Biochemist: The target is an anti-sigma factor antagonist from an Armatimonadota bacterium.

Target sequence: MSVSENEEIFTTWTSDVQGTNASIVYLCGELDASSAPSFLADVQEVISRHRDIVMDVHLLSYVDSTGVAAILSIRNALREFGKNLYLAGCHGLLTKILNTIHASDDLICFDDADQAIAALRSTDKATSL

Starting binder: SFEQLQTKEGRRRFFKALQERVKRAFTRATSPEERREAKRRYLETKAEAMAELREIRARRAAQ

In silico complex, binder last:
Amino acid sequence: MSVSENEEIFTTWTSDVQGTNASIVYLCGELDASSAPSFLADVQEVISRHRDIVMDVHLLSYVDSTGVAAILSIRNALREFGKNLYLAGCHGLLTKILNTIHASDDLICFDDADQAIAALRSTDKATSL
Amino acid sequence: SFEQLQTKEGRRRFFKALQERVKRAFTRATSPEERREAKRRYLETKAEAMAELREIRARRAAQ
């Protein structure tokens, strides 16, 4: 458990990736009970496009159980459309939190978003053949 | 300077501005290298601000 001491805000933004059926969603700041509802609302628009999502967490400085639940609910929503959630830029405490909540086996985390996209392009190419 | 870090409102403005800067840098970026640089600058500035904030809090605790 961690306590926010700094009044950091949470923000997110999205980039569609040319040549793939994927979008990168960037997370920045602290994801917790106060930020999770707006995070979910923002990402719902991306989910409605029926694309795979690479969630880049390199700039995410804090996540609690509410934030992890929000991430998992996004994964579950994507699965309903046959799409996947991938993580990128997992680091230190975030990796430990995911393992502790038993989420890590179902969530692939790449070193960075570029590696995740490269893997998706390899899969998309094989599929389209 | 880090003068904004002295007050709660100033800290909120500082971090909001920092996050808007990295977001704008991503909007302008055309390469992975530019995105990596934007992340590096964000993390570097944030680390400096957090170090200053720790110093401010230490001085106040000693008073």

Structural biologist: All structures and binding effects here are computed, not measured.

Biochemist: What do K8N and R57H do to the starting binder, our reference?

Structural biologist: They are predicted to weaken binding greatly. Lys8, in helix 1, leaves target Glu7, while helix 2 loses Arg57's salt bridge to target Glu5 and hydrogen bond to Asn6. Neither shorter replacement holds a steady contact.

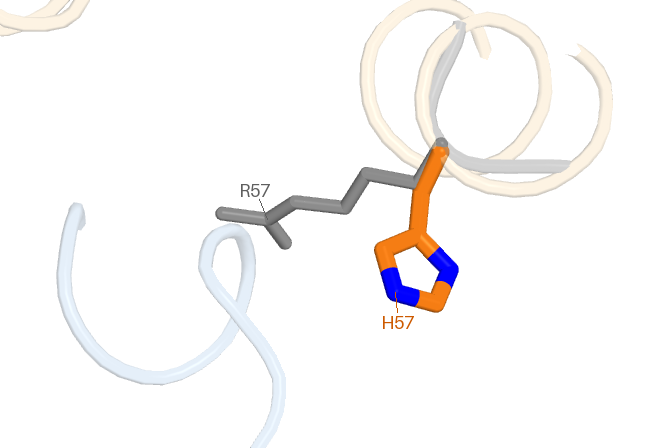
R57H, with the old binder overlaid on the new pose and no target residue near enough to draw; close-ups show old side chains gray, new ones orange and target residues blue. These views use one predicted model apiece and draw its polar contacts as dashes; the text follows the consensus of the predictions, so the two can differ.

Biochemist: And F15K with P32Y?

Structural biologist: Predicted binding is reduced. Position 15, in helix 1, only grazes the target either way. In helix 2, Pro32 rests on target Asp114, whereas the bulkier tyrosine meets Asp112, and the pose shifts.

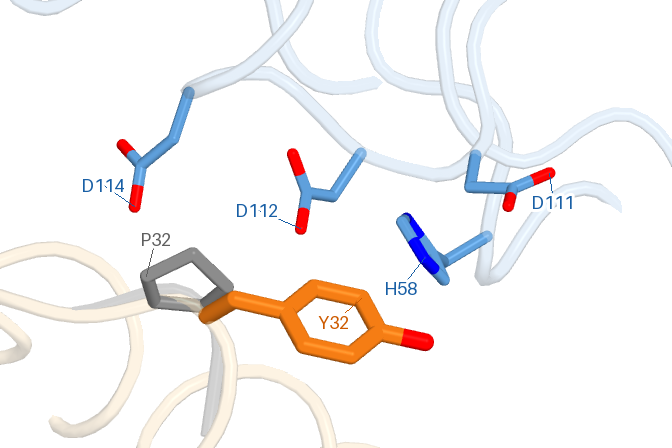
P32Y with target His58, Asp111, Asp112 and Asp114, the old binder overlaid on the new pose.

Biochemist: What about R11E and K46I?

Structural biologist: This mutant ranks far lower, with no reliable pose. The changes remove salt bridges from both helices, Arg11 to target Glu7 and Lys46 to target Glu8. Isoleucine also cannot supply lysine's hydrogen bond to target Ser61.

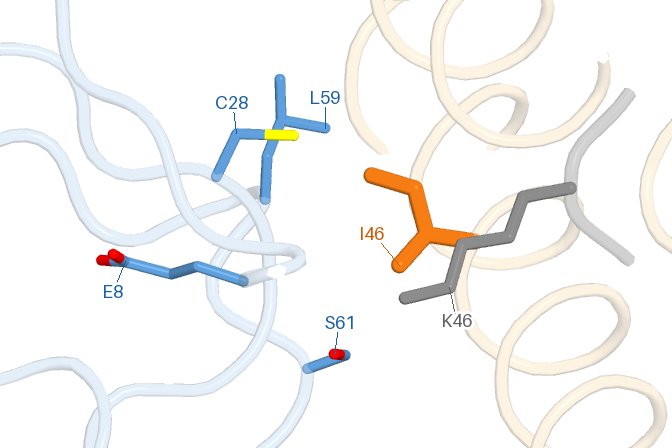
K46I with target Glu8, Cys28, Leu59 and Ser61.

Biochemist: Suppose helix 2 takes P32V, K39V, L43I and M50L.

Structural biologist: Predicted binding is much weaker, and placement becomes uncertain. Valine cannot reproduce Lys39's salt bridge to target Asp56. That may matter, but the changes also affect packing on target Asp114, His58, Leu59 and Asn6.

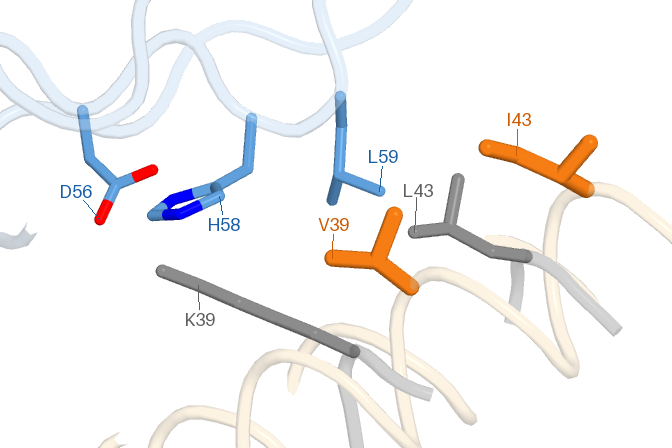
K39V and L43I with target Asp56, His58 and Leu59.

Biochemist: How do V22M and Y42W fare?

Structural biologist: They are computed to be strongly unfavorable. Val22 in helix 1 and Tyr42 in helix 2 both touch target Leu59. Their larger replacements additionally reach target Trp13 and Glu8, respectively, but the pose shifts, perhaps from crowding.

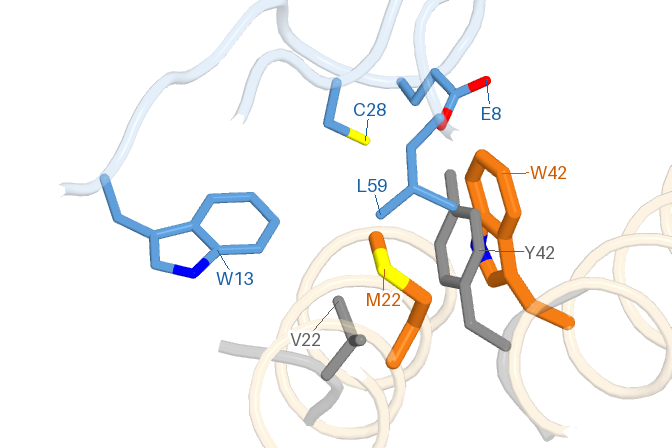
Y42W and V22M with target Glu8, Trp13, Cys28 and Leu59.

Biochemist: And R11E paired with Y42F?

Structural biologist: The pair ranks lower. Phe42 preserves the ring's packing on target Cys28 and Leu59, but Glu11 loses the salt bridge to target Glu7. Neighboring helix 1 contacts vanish too, so I suspect the charge reversal.

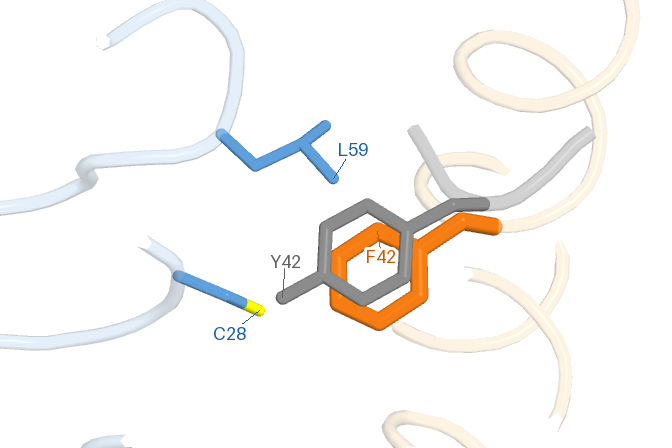
Y42F with target Cys28 and Leu59.

Biochemist: What happens with K8V and R12I in helix 1?

Structural biologist: Predicted binding is weaker. Both original residues lie against target Glu7; Val8 merely brushes target Ser4, and Ile12 finds no lasting partner. Short hydrocarbon side chains probably suit this acidic loop poorly.

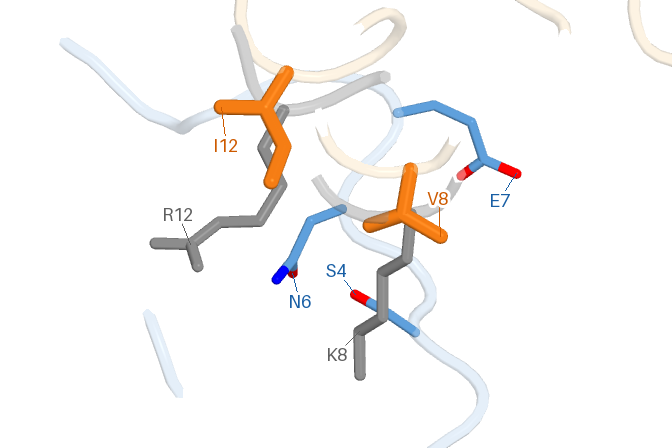
R12I and K8V with target Ser4, Asn6 and Glu7.

Biochemist: And R13A with F15E, in the same helix?

Structural biologist: Predicted binding is sharply reduced. Position 13 has no steady contact before or after. Glu15 gains packing on target Ile9 but sits near target Glu8, suggesting repulsion, and binder Arg11 loses its salt bridge.

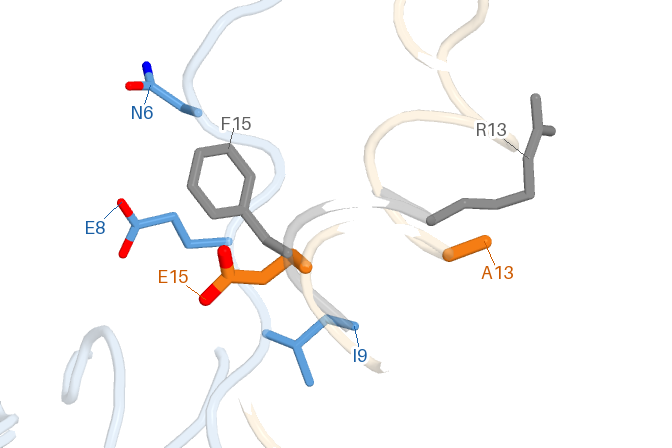
F15E and R13A with target Asn6, Glu8 and Ile9.

Biochemist: What comes of V22L and L53W?

Structural biologist: They are predicted to strengthen binding, and become part of the reference. Leu22 extends the nonpolar packing from target Leu59 to Trp13. In helix 2, Trp53 hydrogen-bonds to target Asn6, which leucine only skimmed. Binder Lys23 also gains a hydrogen bond to target Thr11. Either change could be responsible.

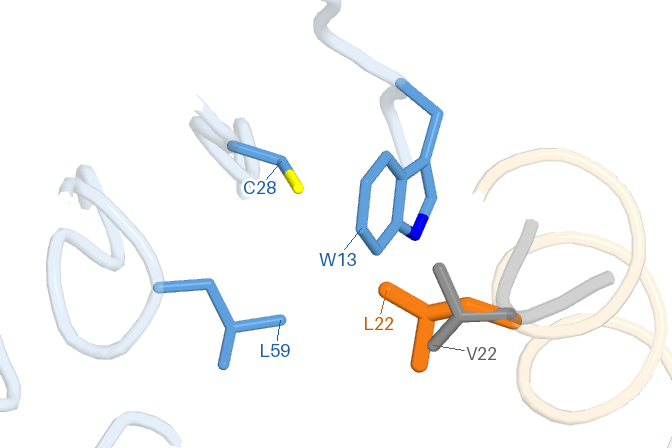
V22L with target Trp13, Cys28 and Leu59.

Biochemist: From there, K23Q and K46N?

Structural biologist: The mutant ranks far lower and has no dependable pose. Lys23, in helix 1, contacts target Thr11 and Trp13, while Lys46 pairs with target Glu8. The shorter amides may lack the reach for these contacts.

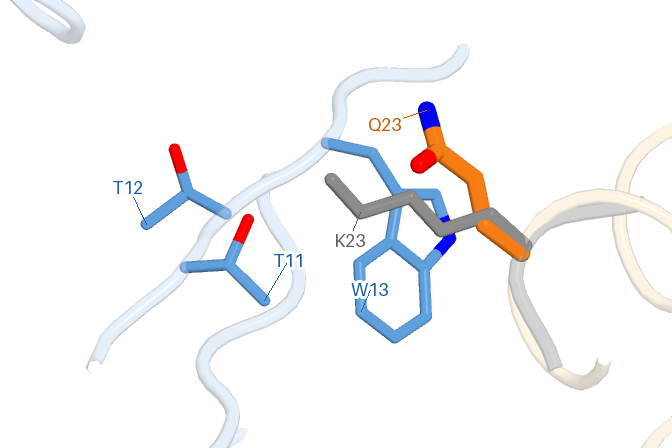
K23Q with target Thr11, Thr12 and Trp13, the mutant overlaid on the earlier pose.

Biochemist: What about L22V with K46E?

Structural biologist: Predicted binding is improved, making this the reference. Val22 retains contact with target Trp13 and Leu59, so leucine is not required. Glu46 trades the salt bridge to target Glu8 for a hydrogen bond to Ser61. Losing positive charge there therefore cannot alone explain the isoleucine and asparagine mutants.

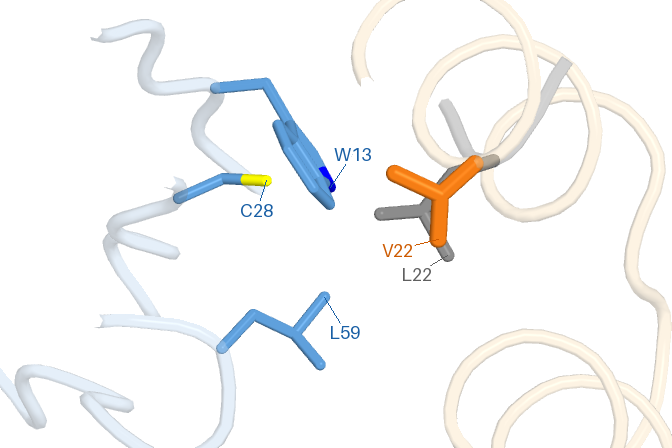
L22V with target Trp13, Cys28 and Leu59.

Biochemist: And V22E with R36I?

Structural biologist: These are computed to be very unfavorable, leaving the pose unresolved. Arg36, in helix 2, only grazes target Asp114. The likelier cause is putting a carboxylate where Val22 meets nonpolar target Trp13 and Leu59.

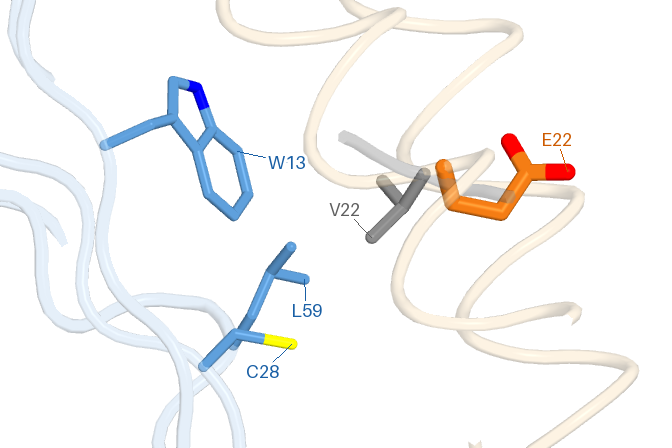
V22E with target Trp13, Cys28 and Leu59, the mutant overlaid on the earlier pose.

Biochemist: How about Q19H, F26L, M50K and E52A?

Structural biologist: This mutant ranks higher and becomes the reference. In helix 1, His19 still packs on target Ile9, Thr11 and Cys28, replacing glutamine's hydrogen bonds to the target backbone with one to Thr11. Leu26 covers target Trp13 and Tyr26 as phenylalanine did. In helix 2, position 50 leaves target Val3 and skims Ser61, while position 52 stays clear. The contacts don't single out a cause.

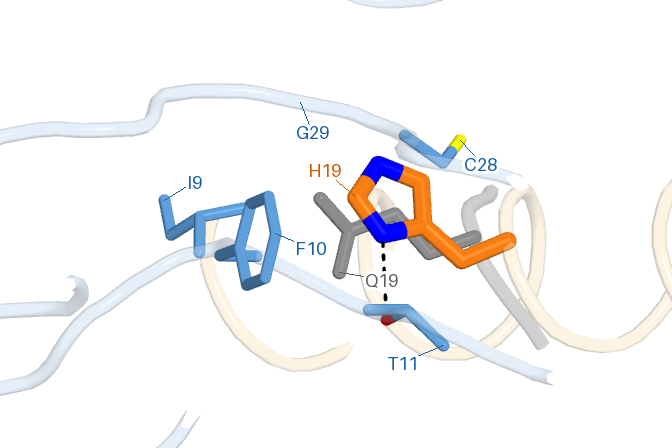
Q19H with target Ile9, Phe10, Thr11, Cys28 and Gly29.

Biochemist: What follows from H19M, K23Q, R35H and L43K?

Structural biologist: Predicted binding is far weaker, in a different pose. Met19 cannot keep the hydrogen bond to target Thr11 and moves to Trp13, Tyr26 and Leu59. Gln23 leaves target Trp13. In helix 2, His35 loses the salt bridge to target Asp114, and Lys43 gives up leucine's packing on target His58 and Leu59.

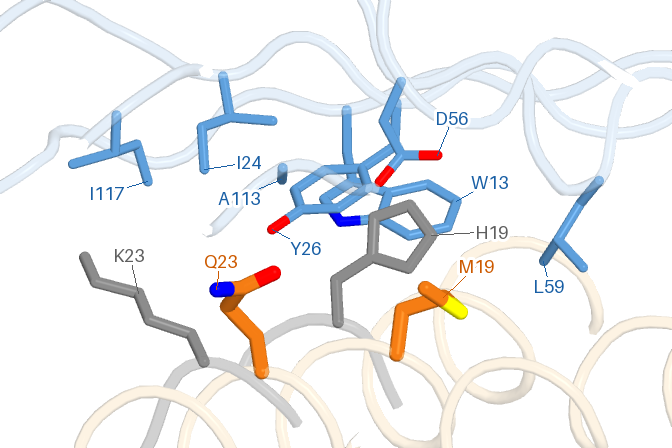
H19M and K23Q with target Trp13, Tyr26, Leu59 and nearby residues, the old binder overlaid on the new pose.

Biochemist: And K8R with V22Y?

Structural biologist: They are predicted to weaken binding severely, with no credible placement. Lys8 has no steady contact in the reference, and arginine keeps its charge. More plausibly, tyrosine is too large for valine's space beside target Leu59.

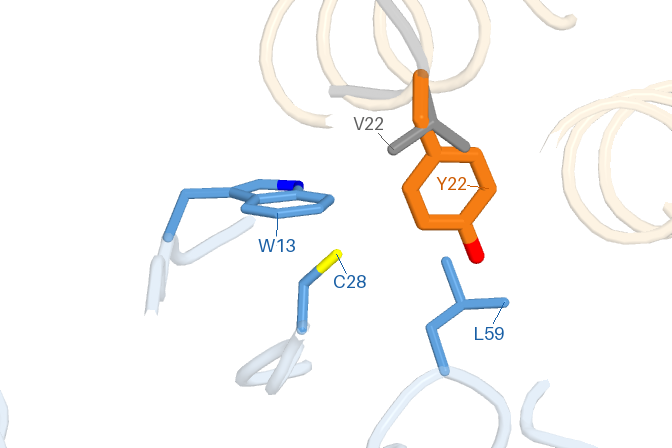
V22Y with target Trp13, Cys28 and Leu59, the mutant overlaid on the earlier pose.

Biochemist: What do R35L and K50A do?

Structural biologist: The pair ranks much lower, without a trustworthy pose. Lys50 only brushes target Ser61, so losing Arg35's salt bridge to target Asp114 seems the stronger explanation, though neither change appears alone.

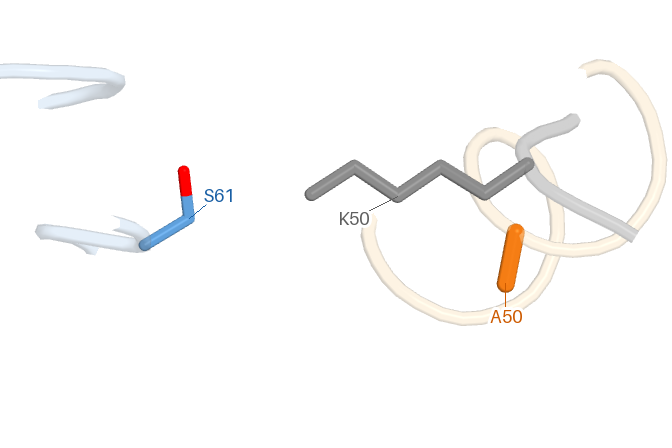
K50A with target Ser61, the mutant overlaid on the earlier pose.

Biochemist: Which design comes out best?

Structural biologist: The one carrying Q19H, F26L, K46E, M50K, E52A and L53W, with Val22 restored. It ranks far above the start, and its interface is confidently predicted.

Final binder: SFEQLQTKEGRRRFFKALHERVKRALTRATSPEERREAKRRYLETEAEAKAAWREIRARRAAQ

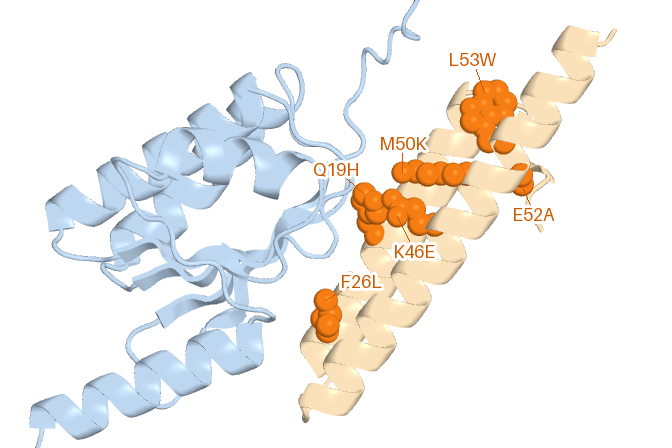
The final complex, with the target pale blue, the binder pale orange and side chains that differ from the start as orange spheres.

Biochemist: What does this target want from a binder?

Structural biologist: The predictions favor a nonpolar center with charged partners around it. Binder Val22, Tyr42 and Leu43 surround target Leu59, while Leu26 and the long Lys23 side chain cover target Trp13. Position 22 appears to need a compact hydrophobe, valine or leucine. Binder Phe15 packs on target Ile9, and His19 combines packing with a hydrogen bond to target Thr11.

Long basic side chains at binder positions 12, 35 and 39 suit target Glu7, Asp114 and Asp56, respectively. The predictions argue against removing those charges, placing acids at binder positions 11, 15 or 22, or adding much bulk beside target Leu59. Since every mutant combines changes, these preferences remain inferences.